Fv designs against an archaeal HicA family toxin

The binder covers a surface formed by a helix, neighbouring strands and adjoining loops on an archaeal HicA family toxin from a type II toxin-antitoxin system.

Target: MGRTTFTGREVAKVLMKFGYEPKSRSGSHLTLEYVNPDTGDVRRPTVPLHGEIPRGTLGSIAEQCGAEDFHSFCEWIDDHC

Starting Fv: VH: QVQLQESGPGLVAPSQSLSITCTVSGFSLSLFSVNWVRQPPGKGLEWLGMINPGGTAYYNSALKSRLSISKDNSKSQVFLKMNSLHTDDTARYYCARQIKSYLDYWGQGTTLTVSS VL: DIVLTQSPASLSASVGETVTITCRASGNVGFRLAWYQQKQGKSPQLLVYYVLFLRDGVPSRFSGSGSGTQYSLKINSLQPEDFGSYYCQHGVGGLLTFGGGTKLEIK

Predicted starting complex, target first:
Amino acid sequence: MGRTTFTGREVAKVLMKFGYEPKSRSGSHLTLEYVNPDTGDVRRPTVPLHGEIPRGTLGSIAEQCGAEDFHSFCEWIDDHC
Amino acid sequence: QVQLQESGPGLVAPSQSLSITCTVSGFSLSLFSVNWVRQPPGKGLEWLGMINPGGTAYYNSALKSRLSISKDNSKSQVFLKMNSLHTDDTARYYCARQIKSYLDYWGQGTTLTVSS
Amino acid sequence: DIVLTQSPASLSASVGETVTITCRASGNVGFRLAWYQQKQGKSPQLLVYYVLFLRDGVPSRFSGSGSGTQYSLKINSLQPEDFGSYYCQHGVGGLLTFGGGTKLEIK
Repeated sequence: MGRTTFTGREVAKVLMKFGYEPKSRSGSHLTLEYVNPDTGDVRRPTVPLHGEIPRGTLGSIAEQCGAEDFHSFCEWIDDHC
Repeated sequence: QVQLQESGPGLVAPSQSLSITCTVSGFSLSLFSVNWVRQPPGKGLEWLGMINPGGTAYYNSALKSRLSISKDNSKSQVFLKMNSLHTDDTARYYCARQIKSYLDYWGQGTTLTVSS
Repeated sequence: DIVLTQSPASLSASVGETVTITCRASGNVGFRLAWYQQKQGKSPQLLVYYVLFLRDGVPSRFSGSGSGTQYSLKINSLQPEDFGSYYCQHGVGGLLTFGGGTKLEIK
């Protein structure tokens, strides 16, 4: 079973490696944006930047990124952080 | 590993032209933009221009009339040309790789002295 | 065109102190602001990108902050190797510009 806990900065940095860019910030929360260049699909995850992300929040981020399942998302983050 | 290295003439007379070559390795010019930045002795950094992967160049508006940036992807080289040199063009000239809106790898620079 | 104004132009501080360098933009630059460190006789090195993210290998005593037109680089617990010049930089649409620089001297 792979790693399932990450800091907000770790997650944000991986997202930025894969084409996400910062869009807005509210307090310690950063909203990033990805626009698929082929389909025009838009993804806007919001990531808390302080400390480790709670499991439920990480699940919400995975959904906002369009991930098929939570553990595949975590494996992808772990492979690139 | 990503590397950039500048080579140029060192010393040039006023009113003549400058030609500096940036040779890159560890990445493709078809995928990354390259920028030119200069620094006069004891002074700050001044952006000169950039060339994007598609070969389109952008220039500092104050210098645009004197600058030309081009590249040869197959030789991994980017070229800076500057006409009508003044003594104020004396500086260290850098090339740097761009990712998004920032410059993540820099060459060590080459010094140009413009003197009669 | 965006103009970046850094302050102070120079400062001296002791090892162990905390210093803050400011970059003011003539218009809203959002997240498109970076910081560079240049040690004497060396090329600039990217330090911070997108306002607040440290390049890999940069010590955690460095931090970037700001929004809109006001941006800062903070160095906690200043070390001798932090001596040098610091530049902020903005870029959009193929155009880049640098701040005037801040020279940091260690007492």

All structures and binding outcomes here are computed, not measured. Numbering runs sequentially along each chain, without an antibody scheme. Binder residues are marked VH or VL, and unmarked residues belong to the target. Each design is compared with the parent, the best design so far.

1. VL Y50I/L52V. In CDR-L2, VL Y50 packs against M16 and P22, while VL L52 lies against R25 and makes a backbone hydrogen bond to R9. The predicted interaction suffers badly. No reliable pose emerges. The shorter, β-branched side chains may fit poorly, though their effects cannot be separated.

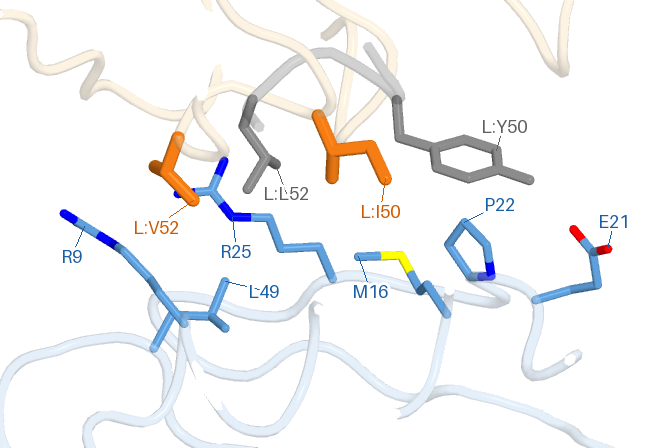
VL Y50I/L52V near target R9, M16, P22 and R25, with old side chains gray, new ones orange and target residues blue. The close-ups each come from a single predicted structure, whose polar contacts are dashed; some don't hold up in repeat predictions, and the text doesn't count them.

2. VL F53Y. This CDR-L2 phenylalanine rests against A12, K13 and M16 of the helix and L30 of a strand. As a result of the mutation, predicted affinity drops steeply. The complex cannot be modelled with confidence. Only a hydroxyl is added, which suggests a snug, nonpolar site with little tolerance for it.

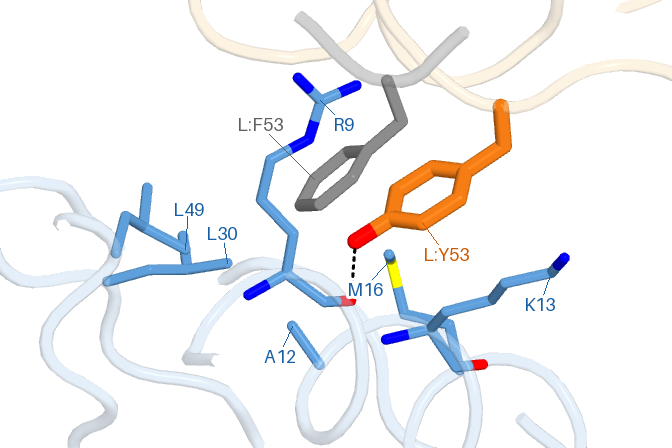
VL F53Y with target A12, K13, M16 and L30.

3. VL Y50R/F53D. Both original rings touch M16, with VL Y50 also reaching P22 and VL F53 reaching A12, K13 and L30. Incorporating the pair is expected to reduce affinity greatly. The pose becomes uncertain, plausibly because charged groups are costly to bury on this hydrophobic patch.

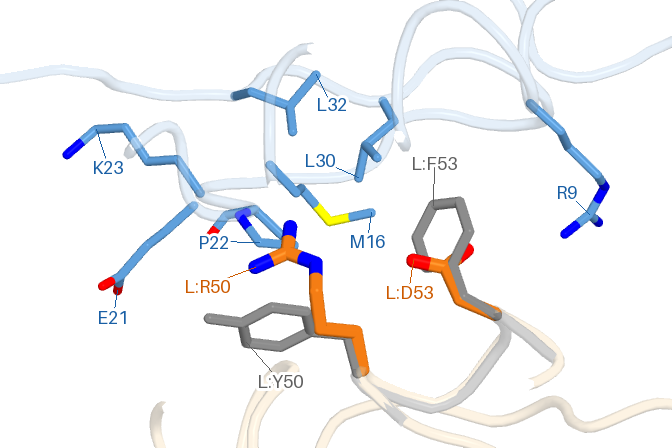
VL Y50R/F53D laid onto the parent's pose, near target M16, P22 and L30.

4. VH P53T and VL L52E. VH P53, in CDR-H2, has no lasting target contact; VL L52 touches R25 and the R9 region through packing and a backbone hydrogen bond, respectively. The modelled interaction benefits. VL E52 forms salt bridges with R9 and R25, VL F53 gains L49, and VL D56 adds K17 to its pairing with K13. VH T53 makes no steady contact, so a carboxylate meeting the arginines is the likelier cause, though not an isolated one. This design becomes the parent.

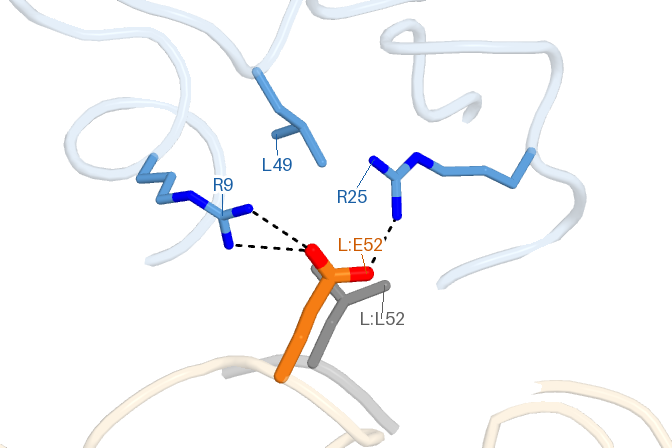
VL L52E with target R9, R25 and L49.

5. VL E52M/R55K. VL E52 pairs with R9 and R25, and VL R55, also in CDR-L2, only grazes K13. With these mutations, predicted affinity decreases. VL M52 falls back on leucine-like contacts, packing against R25 with a backbone hydrogen bond to R9, while VL K55 has no steady partner. The missing negative charge probably matters most.

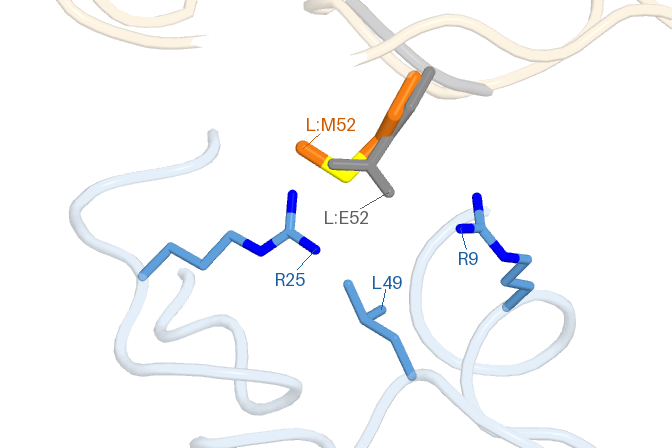
VL E52M with target R9, R25 and L49.

6. VL R55Y. The arginine makes only its glancing contact with K13. Incorporating tyrosine should leave predicted affinity essentially unaltered. The ring finds no steady contact; VH K100 gains a hydrogen bond to the M16 backbone, and VL D56 loses K17. The position appears peripheral, and the parent stays.

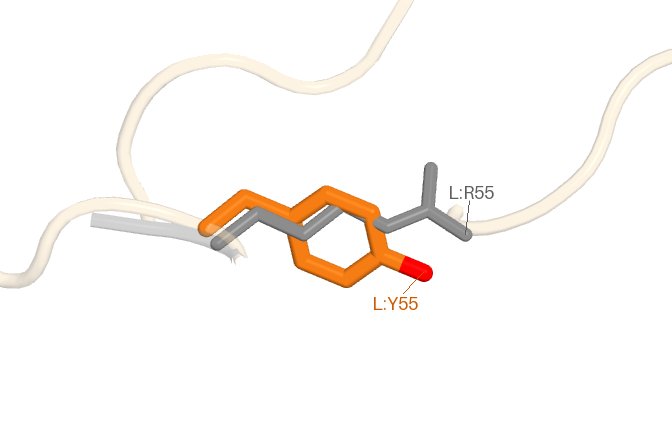
VL R55Y, with no target residue close enough to draw.

7. VL E52W. The glutamate bridges R9 and R25. The computed interaction suffers. Tryptophan packs against R25 and L30 and makes a backbone hydrogen bond to R9. VL F31 loses R25 and L30, and VL D56 loses K17, although VH K100 reaches the M16 backbone. Bulk seems a poor substitute for charge here, and may crowd VL F31.

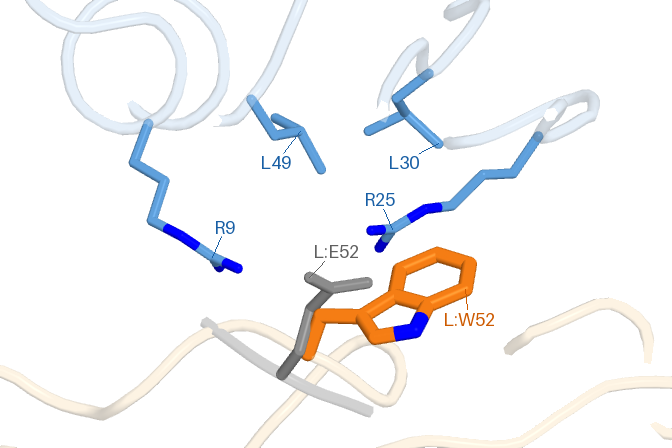
VL E52W with target R9, R25, L30 and L49.

8. VL Y49Q/D56E. Framework residue VL Y49 brushes K13 and M16, and VL D56 in CDR-L2 forms salt bridges with K13 and K17. As a result of the pair, modelled affinity decreases. VL Q49 has no steady contact and VL E56 keeps only K13. VL F53 loses A12 and K13, and VL F31 loses R25. New contacts from VH K100 to G19 and VL Y50 to E21 apparently do not compensate. Either mutation could be loosening the fit along the helix.

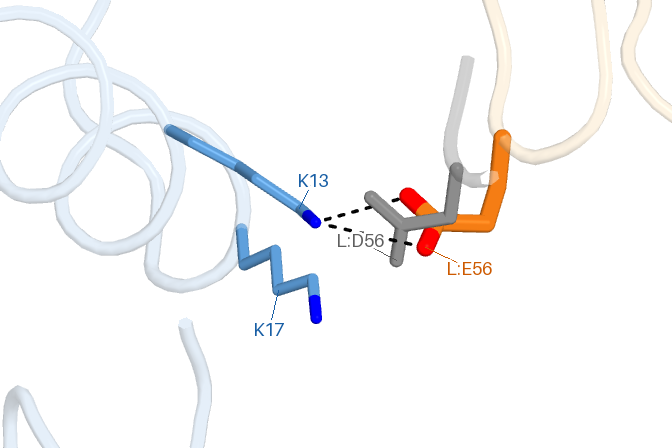
VL D56E with target K13 and K17.

9. VL F31Q. This CDR-L1 ring lies across P22, K23, S24, R25 and L30. Incorporating glutamine is predicted to reduce affinity sharply. No dependable pose remains. A flexible polar side chain probably cannot replace a broad, flat face on the strands.

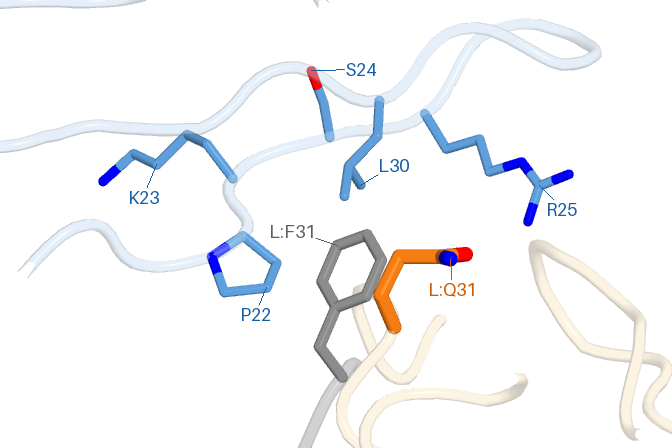
VL F31Q with target P22, K23, S24, R25 and L30.

10. VL Y49E/L54Y. VL Y49 lightly touches K13 and M16, and VL L54 in CDR-L2 makes a backbone hydrogen bond to K13. The predicted interaction suffers heavily. VL Y54 retains that bond, VL E49 has no steady contact, VL F53 loses K13, and VL E52 gains a backbone hydrogen bond to R9. These modest shifts do not explain so large a drop.

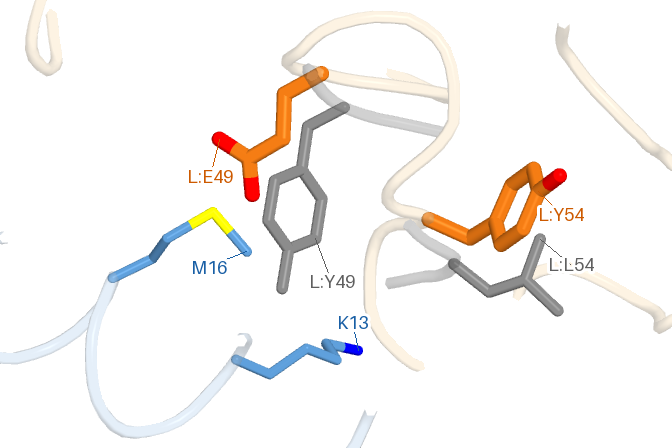
VL Y49E/L54Y with target K13 and M16.

11. VL F53N. The ring sits among A12, K13, M16, L30 and L49. With asparagine there, predicted affinity falls a long way. The binder has no convincing placement. As with tyrosine, polarity seems unwelcome, and the smaller side chain would also leave space unfilled.

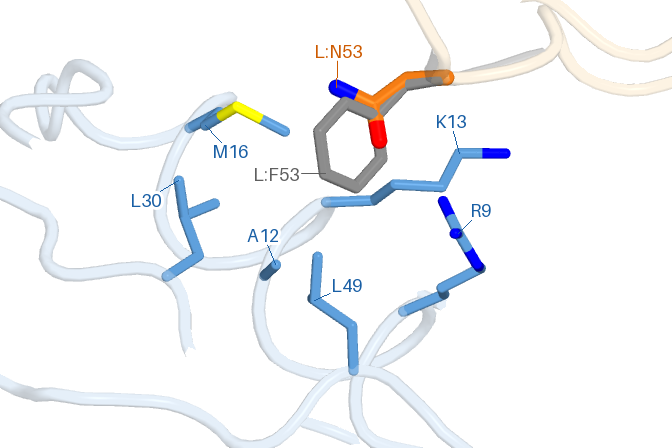
VL F53N laid onto the parent's pose, near target A12, K13, M16, L30 and L49.

12. VH K100V and VL Y49Q. VH K100 in CDR-H3 forms a salt bridge with E21, while VL Y49 skims K13 and M16. Incorporating both is expected to reduce affinity severely. VH V100 only grazes E21, and VL Q49 only grazes M16. VL R32 comes close to the like-charged K23, VL F31 loses R25, and VL F53 loses A12 and K13 as in design 8. The lost salt bridge may compound the removal of the framework ring.

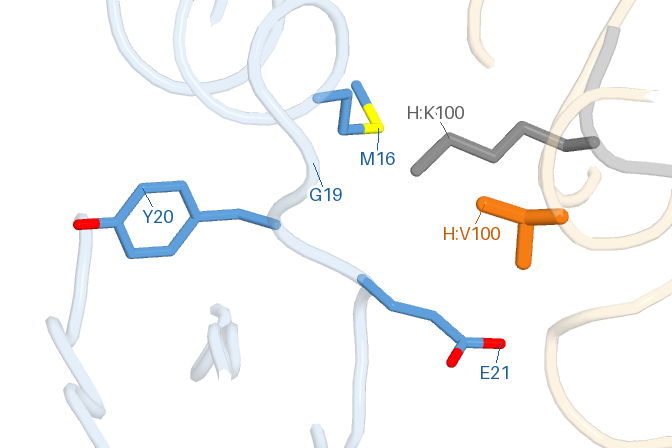
VH K100V with target M16, G19, Y20 and E21.

13. VH Y102R. This CDR-H3 tyrosine has no steady contact with the target. The computed interaction benefits. The arginine only brushes M16, but VL Y49 now packs against M16 and VL Y50 hydrogen-bonds to E21. The gain may be indirect, with the VL rings settling more closely onto the target. This design becomes the parent.

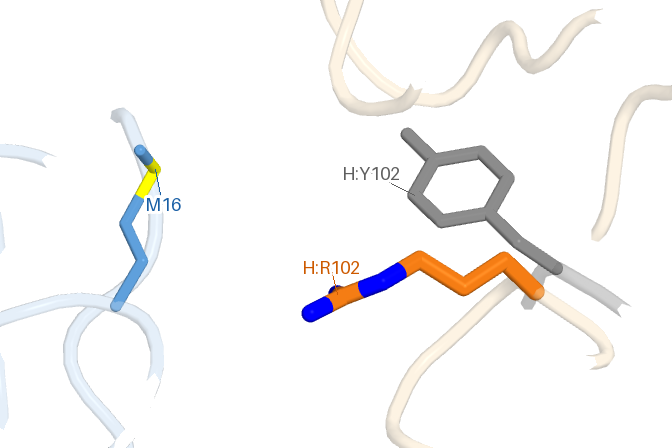
VH Y102R with target M16.

14. VH K100Q and VL E52M. VH K100 lies against G19 and pairs with E21; VL E52 pairs with R9 and R25. As a result of these mutations, predicted affinity decreases. VH Q100 merely skims G19, Y20 and E21. VL M52 makes a backbone hydrogen bond to R9 and packs against R25 and L49, while VL F53 loses L49. Both positions give up their salt bridges, and either could account for the decline.

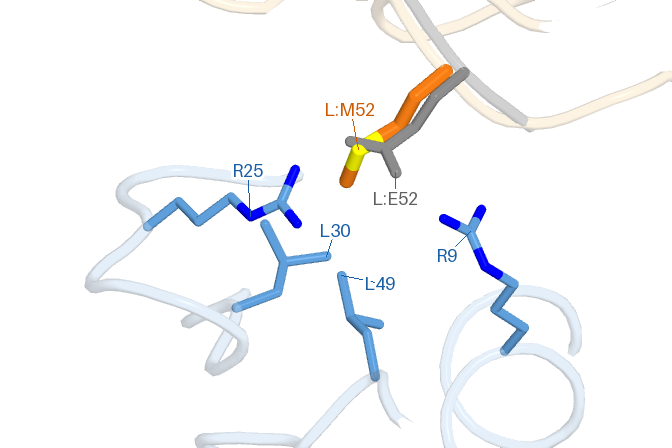
VL E52M with target R9, R25, L30 and L49.

15. VH K100I and VL F53V. The lysine contacts G19 and E21, and the phenylalanine contacts K13, M16, L30 and L49. Incorporating the pair is predicted to reduce affinity drastically. No pose can be trusted. Isoleucine cannot form the salt bridge and valine is probably too small for the ring's site, but their shares are unknown.

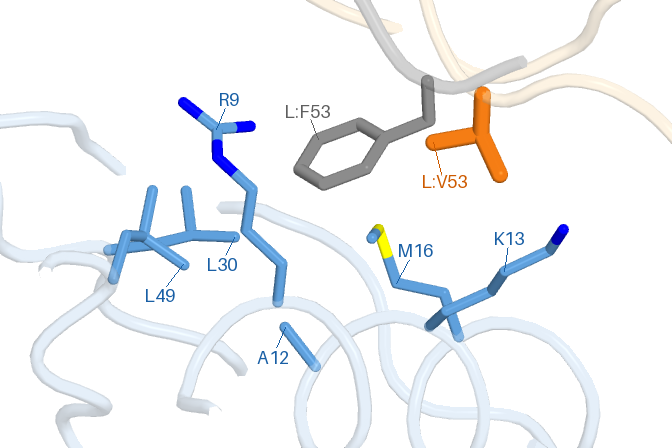
VL F53V with target K13, M16, L30 and L49.

16. VH S30T. This CDR-H1 serine makes no lasting contact. The modelled interaction is essentially unaffected. Threonine makes none either, as suits a position outside the interface. The parent stays.

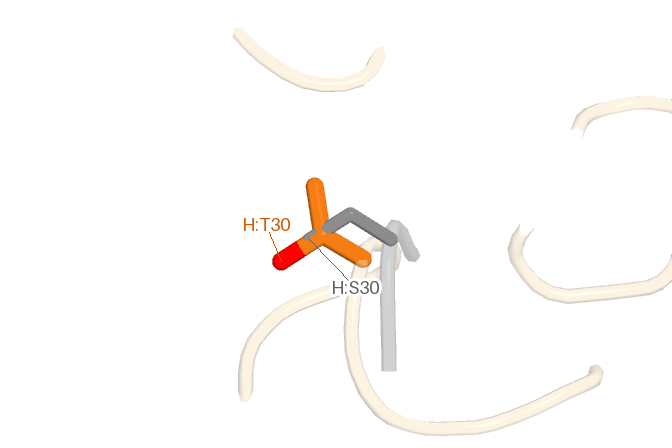
VH S30T, with no target residue near enough to show.

17. VH S101T. This CDR-H3 serine has no steady target partner. After the mutation, predicted affinity holds. Threonine also finds no partner, and the parent's salt bridge between VL R32 and E21 disappears at little apparent cost. The parent stays.

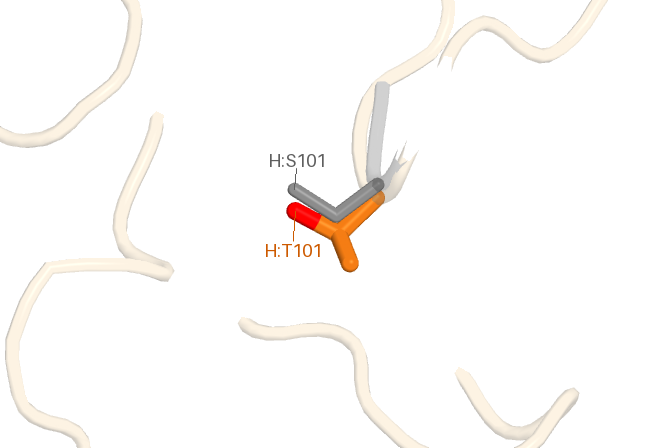
VH S101T, with no target residue within drawing range.

The best overall is design 13, carrying VH P53T/Y102R and VL L52E. It has a confidently modelled interface and is predicted to bind far better than the starting Fv.

Final Fv: VH: QVQLQESGPGLVAPSQSLSITCTVSGFSLSLFSVNWVRQPPGKGLEWLGMINTGGTAYYNSALKSRLSISKDNSKSQVFLKMNSLHTDDTARYYCARQIKSRLDYWGQGTTLTVSS VL: DIVLTQSPASLSASVGETVTITCRASGNVGFRLAWYQQKQGKSPQLLVYYVEFLRDGVPSRFSGSGSGTQYSLKINSLQPEDFGSYYCQHGVGGLLTFGGGTKLEIK

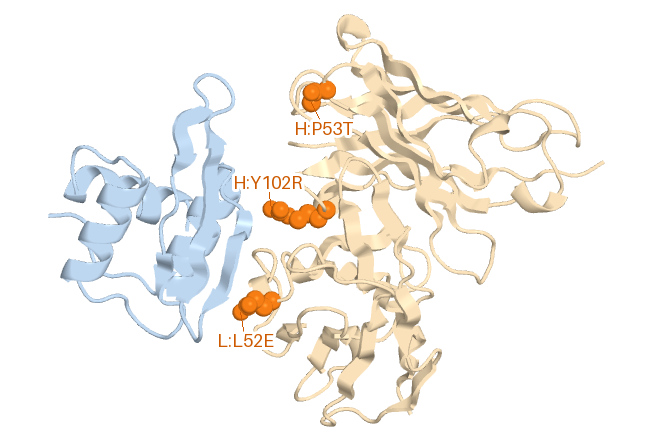
The final complex, with the target pale blue, the binder pale orange and side chains that differ from the start as orange spheres.

The predictions favor an aromatic centre, supplied by VL, with complementary charges around it. Phenylalanine suits VL 53, against K13, M16, L30 and L49, and VL 31, across the strands. Tyrosines at VL 49 and VL 50 cover M16, with the latter reaching P22 and E21, though both were only changed alongside other mutations.

At the rim, the models prefer glutamate at VL 52 for R9 and R25. They also support keeping VL D56 for K13 and K17, VH K100 for E21, and the backbone hydrogen bond from VL L54 to K13, again on evidence from paired mutations. Arginine at VH 102 seems to help indirectly, while VL 55, VH 30 and VH 101 tolerate the substitutions tried. The predictions argue against polar or smaller replacements for the central rings, even an added hydroxyl at VL 53, and against trading the charges at VL 52 and VH 100 for neutral side chains.